# Antibody variants against ketopantoate reductase PanE/ApbA

The target is ketopantoate reductase PanE/ApbA from Lactobacillales, possibly a single domain of it.

Target sequence: MRTLSYTVLGSGAMGLRFGLLLKEHLKAQVDFIDTWQEQVDTIQKQGDVYQSRDGKNRHLVPIDIYLPENYSGKPDVLIIFDK

Starting antibody Fv, numbered sequentially along each chain: VH: QVQLQQSGPELVRPGASVKISCKASGYTFADFPMNWVKQRPGQGLEWIGWIRASNDLIKYNEKFKGKATLTVDKSSSTAFMQLSSLTSEDSAVYFCATLLPDFTMYWGQGTTVTVSS VL: DIVMTQAAFSNPVTLGTSASISCRSSKSILNPQGEYELYWYLQRPGQSPQLLIYRASYRASGVPDRFSGSGSGTDFALRISRVEAEDVGVYYCGQDLGVPTTFGTGTKLELK

All structures and binding outcomes here are computed predictions, not measurements.

## 1. Light-chain V99Y

How does light-chain V99Y, in CDR-L3, compare with the starting design?

Result: It outperforms the start in silico and becomes the incumbent, the best design so far. Valine touches target D41, while tyrosine reaches both D41 and K45, and the light-chain D96 backbone gains a hydrogen bond to K45. The broader aromatic surface plausibly outweighs losses that include the salt bridge from heavy-chain K59 to target D41.

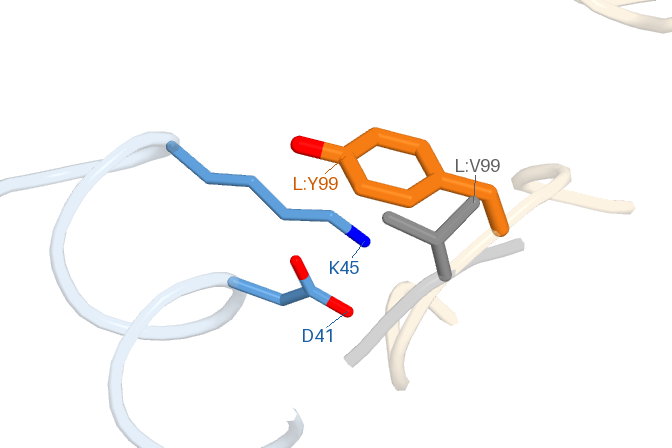
Light-chain V99Y beside target D41 and K45, with the old side chain gray, the new one orange and target residues blue. Each close-up shows one of several predicted models, with close polar atoms joined by dashes; the text counts only contacts that most of the models share.

## 2. Heavy-chain P101K and light-chain R55N

What follows from heavy-chain P101K in CDR-H3 together with light-chain R55N in CDR-L2?

Result: The variant scores about level with the incumbent, which stays. Lysine keeps proline's contact and backbone hydrogen bond with target L60, a bond that needs no particular side chain. Light-chain arginine only grazes target T42, Q46 and V49, and asparagine only grazes R58, so little seems at stake there.

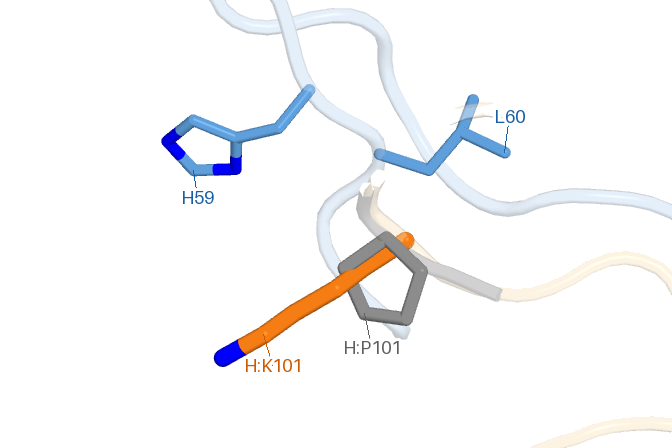
Heavy-chain P101K beside target H59 and L60.

## 3. Light-chain P32L and Y39H

How do two CDR-L1 changes, light-chain P32L and Y39H, fare together?

Result: The pair scores far below the incumbent and is dropped. Proline rests against target W36, E38 and Q39, whereas leucine loses E38. The shorter histidine gives up tyrosine's hydrogen bond to target Q46, and heavy-chain L99 also loses contact with Q46. A looser hold on that glutamine is a plausible cause, though neither change is tested alone.

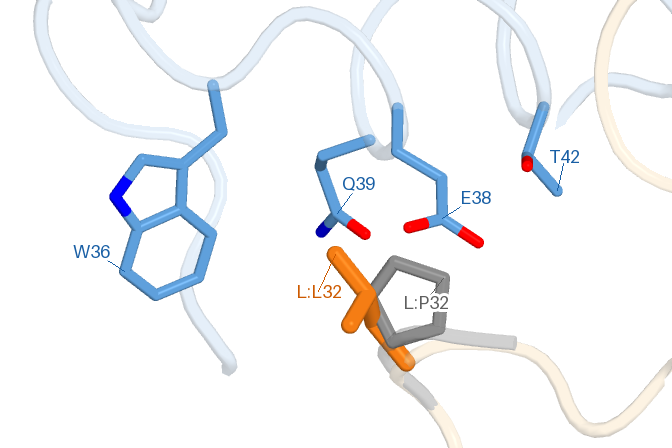
Light-chain P32L beside target W36, E38, Q39 and T42.

## 4. Heavy-chain P101F and F103L

What happens when CDR-H3 takes heavy-chain P101F and F103L?

Result: This variant outperforms the incumbent in silico, and both changes carry forward. Phenylalanine at 101 keeps the backbone hydrogen bond to target L60 and lies against H59. Leucine at 103 retains target R58, H59 and L60 but gives up V49. Moving the ring may fit the loop better to this target strand, but the credit belongs to the pair.

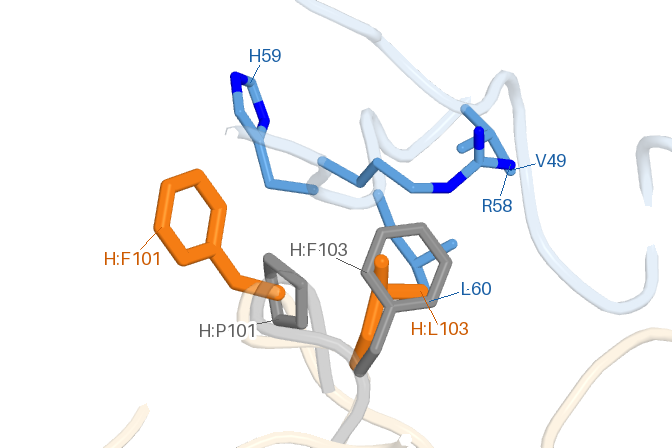
Heavy-chain P101F and F103L beside target V49, R58, H59 and L60.

## 5. Light-chain R55T

What does light-chain R55T do in CDR-L2?

Result: It roughly ties with the incumbent and is not adopted. Arginine only brushes target T42, Q46 and V49, and the short threonine makes no lasting contact. Heavy-chain W50 and L99 lose contact with target K45 and Q46, respectively, at no evident cost. The arginine appears dispensable in this design.

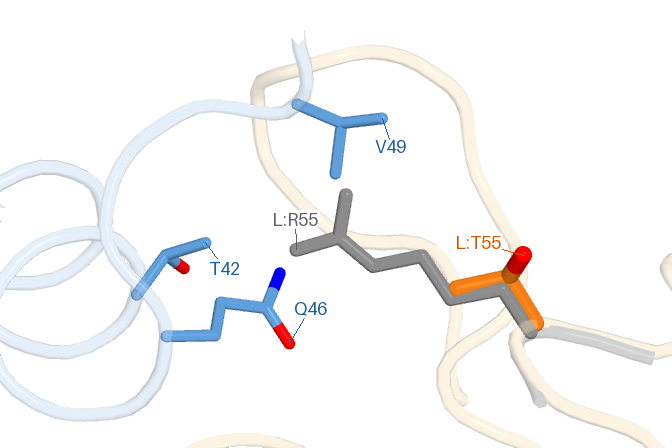
Light-chain R55T beside target T42, Q46 and V49.

## 6. Light-chain Y99F and T101F

How does CDR-L3 respond to light-chain Y99F and T101F?

Result: The variant underperforms in silico, so the incumbent stands. Without the hydroxyl, residue 99 keeps target D41 but loses K45, which the new ring at 101 now contacts. The backbones of light-chain D96 and G98 lose their hydrogen bonds to that lysine. It gains a salt bridge with light-chain E37 but also sits near the positive light-chain R55, suggesting a less comfortable setting overall.

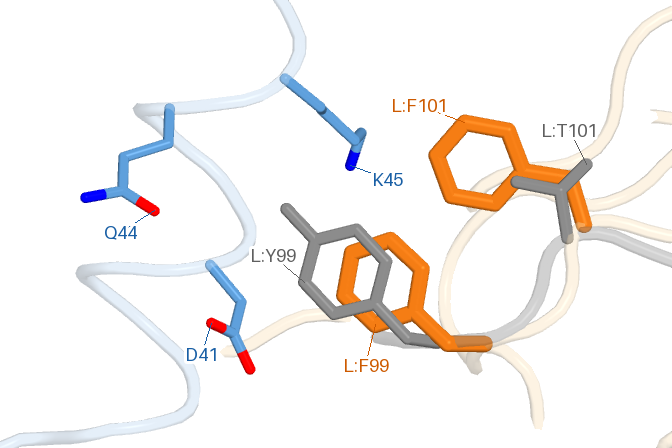
Light-chain Y99F and T101F beside target D41, Q44 and K45.

## 7. Heavy-chain F32L and L57V

What is the effect of heavy-chain F32L in CDR-H1 with L57V in CDR-H2?

Result: The incumbent stays, as this variant scores far below it. Leucine at 32 loses the ring's contact with target P62, and valine at 57 scarcely reaches target Q44, which leucine had covered. Heavy-chain F101 picks up P62, while heavy-chain L103 loses target H59. The smaller side chains probably leave gaps, though their shares cannot be separated.

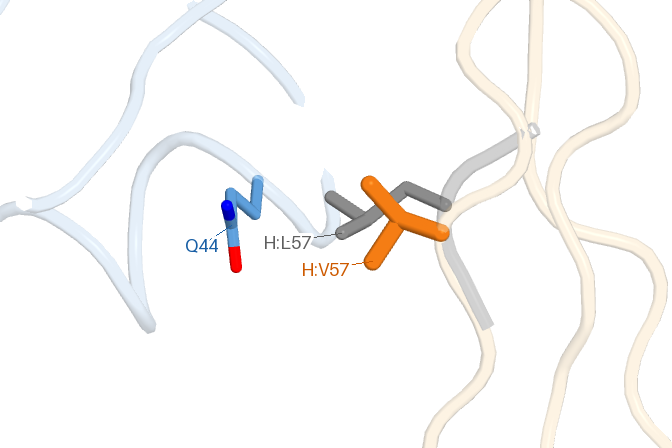
Heavy-chain L57V beside target Q44.

## 8. Heavy-chain F32Y and N55I

How does heavy-chain F32Y in CDR-H1 fare alongside N55I in CDR-H2?

Result: The pair scores above the incumbent and replaces it. Tyrosine keeps target P62 and adds L60. Isoleucine trades asparagine's hydrogen bond to target Y66 for wider contact with Q44, D64 and Y66. Nearby, heavy-chain R52 gains a hydrogen bond to the target Q44 backbone and heavy-chain S54 gains one to D64, although heavy-chain L57 leaves Q44. Better coverage at either site could explain the gain.

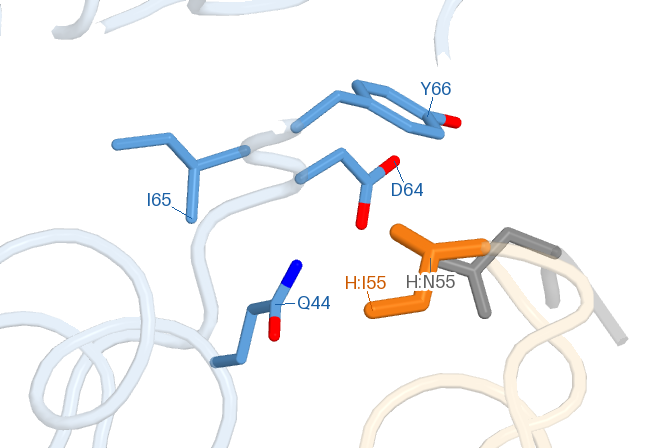
Heavy-chain N55I beside target Q44, D64, I65 and Y66.

## 9. Light-chain Y99Q

What does light-chain Y99Q do in CDR-L3?

Result: It underperforms in silico by a wide margin and is discarded. Tyrosine lies against target D41 and K45, while glutamine holds no stable contact, and the light-chain G98 backbone loses its hydrogen bond to K45. This single change suggests that polarity cannot replace a flat ring against these helix side chains.

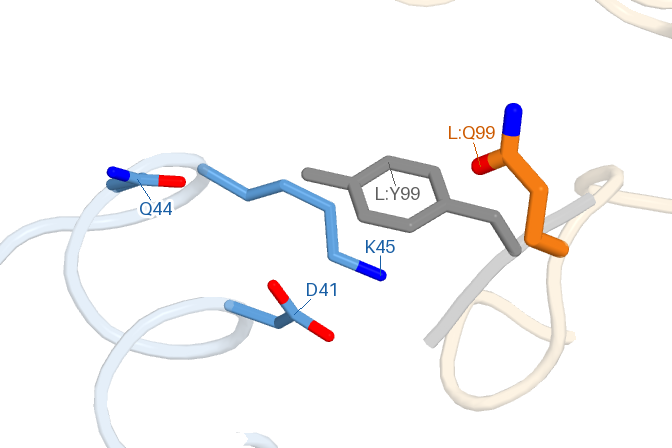
Light-chain Y99Q beside target D41, Q44 and K45.

## 10. Heavy-chain F101L and light-chain R55L

What comes of placing leucines in CDR-H3 and CDR-L2, through heavy-chain F101L and light-chain R55L?

Result: The variant scores below the incumbent and is set aside. Heavy-chain 101 keeps its backbone hydrogen bond to target L60. In this incumbent, light-chain R55 hydrogen bonds to target Q46, which a leucine side chain cannot do. That loss may matter, but earlier designs tolerated replacing the arginine, so the missing ring could also be responsible.

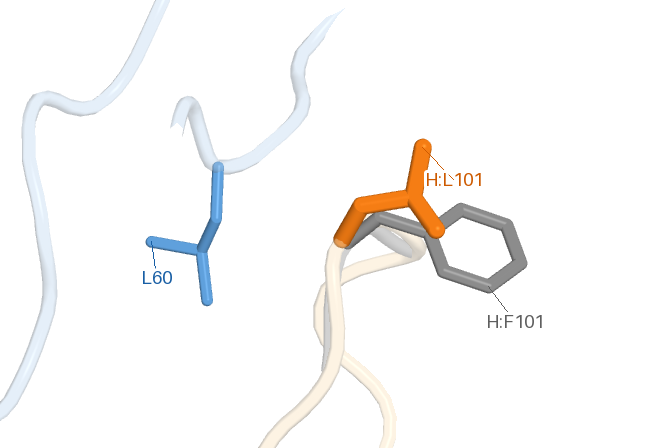
Heavy-chain F101L beside target L60.

## 11. Heavy-chain L57F and light-chain Y99W

How do heavy-chain L57F in CDR-H2 and light-chain Y99W in CDR-L3 perform?

Result: They score far below the incumbent, and neither is kept. Phenylalanine makes fuller contact with target Q44 than leucine does, and tryptophan retains target D41 and K45 while adding a hydrogen bond to D41. However, heavy-chain P33 loses target K45, and light-chain E37 and R55 lose their hydrogen bonds to target Q46. The added bulk may shift the helix away from these partners.

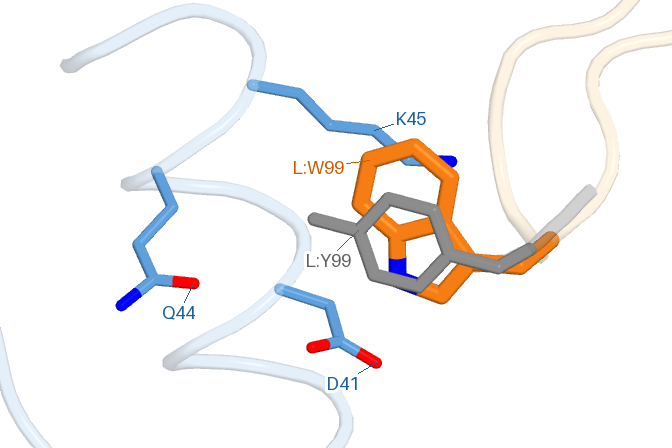
Light-chain Y99W beside target D41, Q44 and K45.

## 12. Light-chain Y58L

What is the outcome of light-chain Y58L in CDR-L2?

Result: The variant scores about even with the incumbent, which remains. Leucine rests against target R58 as tyrosine does, suggesting that this contact needs no ring. Elsewhere, light-chain Y54 gains a hydrogen bond to target Q46, and heavy-chain L103 loses target H59.

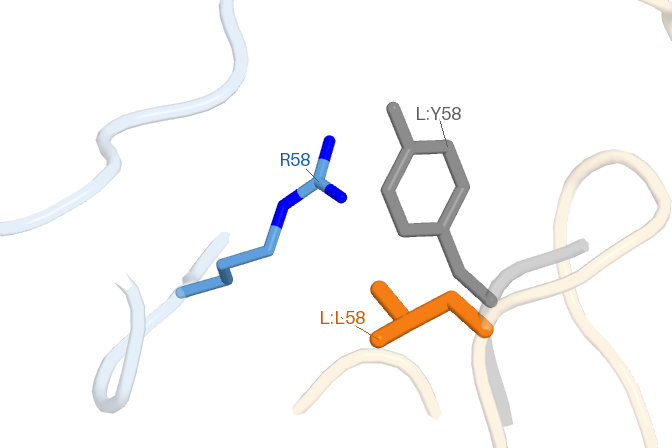
Light-chain Y58L beside target R58.

## 13. Light-chain Y58W and Y99H

How does light-chain Y58W in CDR-L2 combine with Y99H in CDR-L3?

Result: The combination underperforms the incumbent in silico and is not retained. Tryptophan extends the contact from target R58 to G55, K56 and N57. Histidine, however, loses target D41 and K45, and the hydrogen bonds from light-chain G98 to K45 and light-chain R55 to Q46 disappear. The resemblance to variant 9 points toward position 99, without proving it.

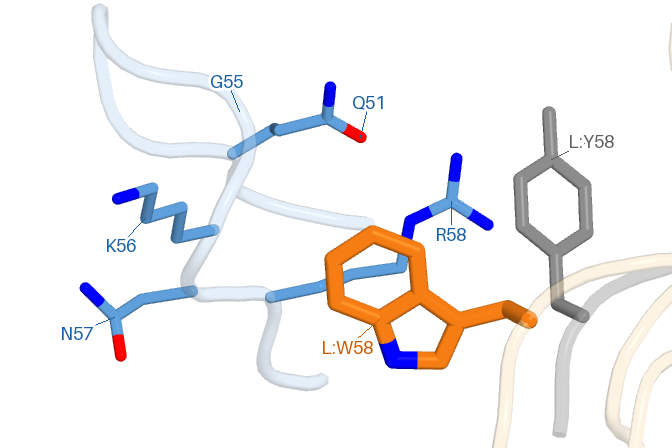
Light-chain Y58W beside target Q51, G55, K56, N57 and R58.

## 14. Heavy-chain I55T and light-chain Y99A

What happens with heavy-chain I55T in CDR-H2 and light-chain Y99A in CDR-L3?

Result: Scoring far below the incumbent, this variant goes no further. Threonine keeps target D64 and Y66 but loses Q44. Alanine is too short for target D41 and K45, and the same two hydrogen bonds as in variant 13 vanish. The salt bridge from heavy-chain K59 to target D41 returns but apparently cannot compensate.

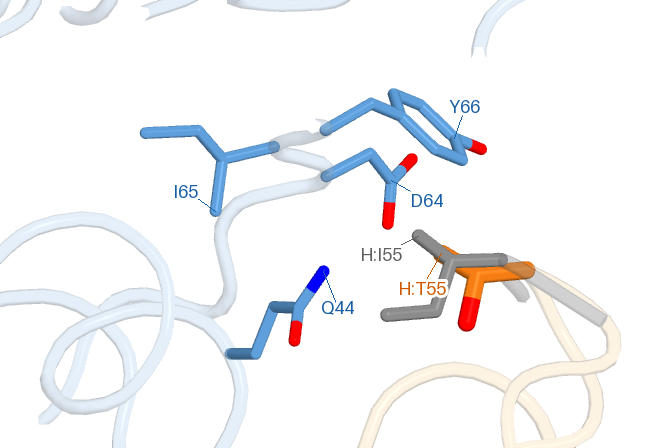
Heavy-chain I55T beside target Q44, D64, I65 and Y66.

## 15. Heavy-chain D31G and light-chain P32F

How do heavy-chain D31G in CDR-H1 and light-chain P32F in CDR-L1 fare?

Result: The pair underperforms in silico, leaving the incumbent in place. Glycine loses most of aspartate's contact with target P62. Phenylalanine keeps target W36, E38 and Q39, adds T42 and I43, and forms a backbone hydrogen bond to E38. The contacts do not readily explain the decline, though adding glycine and removing proline could each loosen a loop.

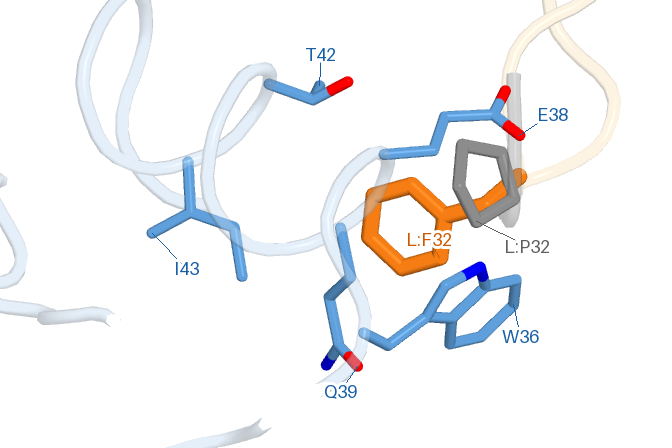
Light-chain P32F beside target W36, E38, Q39, T42 and I43.

## 16. Heavy-chain L103F and light-chain Y99Q

What follows from heavy-chain L103F in CDR-H3 with light-chain Y99Q in CDR-L3?

Result: The variant scores far below the incumbent and is dropped. Phenylalanine regains target V49 while keeping R58, H59 and L60. Glutamine again loses target D41 and K45, along with the hydrogen bond from light-chain G98 to K45. Y99Q alone causes a large decline, so this says little about L103F beyond its failure to rescue it.

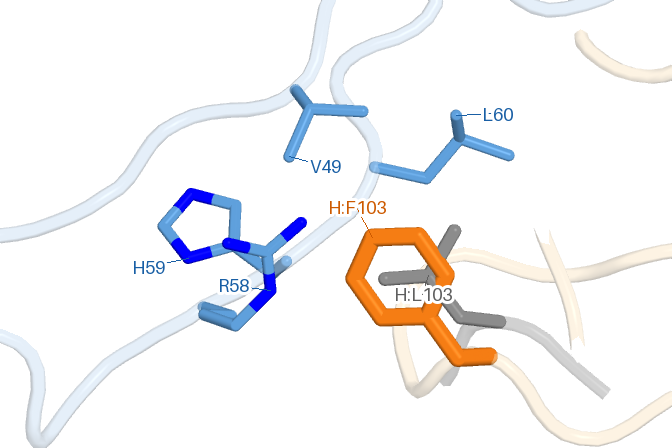
Heavy-chain L103F beside target V49, R58, H59 and L60.

## What this target wants from a binder

The best design comes from variant 8 and carries light-chain V99Y with heavy-chain F32Y, N55I, P101F and F103L. It far outperforms the start in silico, with a confidently predicted interface.

Final sequence: VH: QVQLQQSGPELVRPGASVKISCKASGYTFADYPMNWVKQRPGQGLEWIGWIRASIDLIKYNEKFKGKATLTVDKSSSTAFMQLSSLTSEDSAVYFCATLLFDLTMYWGQGTTVTVSS VL: DIVMTQAAFSNPVTLGTSASISCRSSKSILNPQGEYELYWYLQRPGQSPQLLIYRASYRASGVPDRFSGSGSGTDFALRISRVEAEDVGVYYCGQDLGYPTTFGTGTKLELK

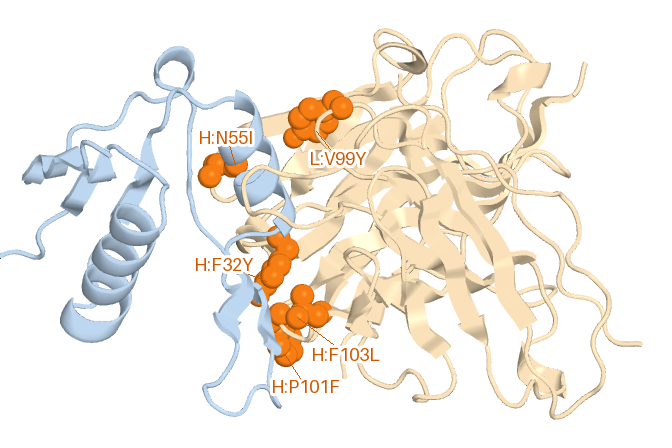
The final complex, with the target pale blue, the binder pale orange and side chains that differ from the start as orange spheres.

On the target helix, the predictions favor enclosing K45 and supplying hydrogen bonds to Q46. Light-chain Y99 is the clearest preference, covering D41 and K45. Light-chain D96 provides a salt bridge to K45, the D96 and G98 backbones hydrogen bond to it, and heavy-chain P33 and W50 flank it. Polar light-chain E37, Y39 and R55 engage Q46.

Along target R58 to Y66, the predictions favor aromatic and aliphatic surfaces backed by hydrogen bonds. Heavy-chain F101 bonds to the L60 backbone, L103 covers R58 to L60, and Y32 spans L60 and P62. Heavy-chain I55 meets Q44, D64 and Y66, while R52 and S54 give D64 polar partners. Light-chain 58 accepts tyrosine or leucine.

The predictions disfavor replacing light-chain Y99. With evidence only from paired changes, they also disfavor replacing light-chain P32 or Y39 and shrinking heavy-chain 32 or 57. Larger side chains that add contacts are no sure gain, especially when the hold on target K45 and Q46 loosens.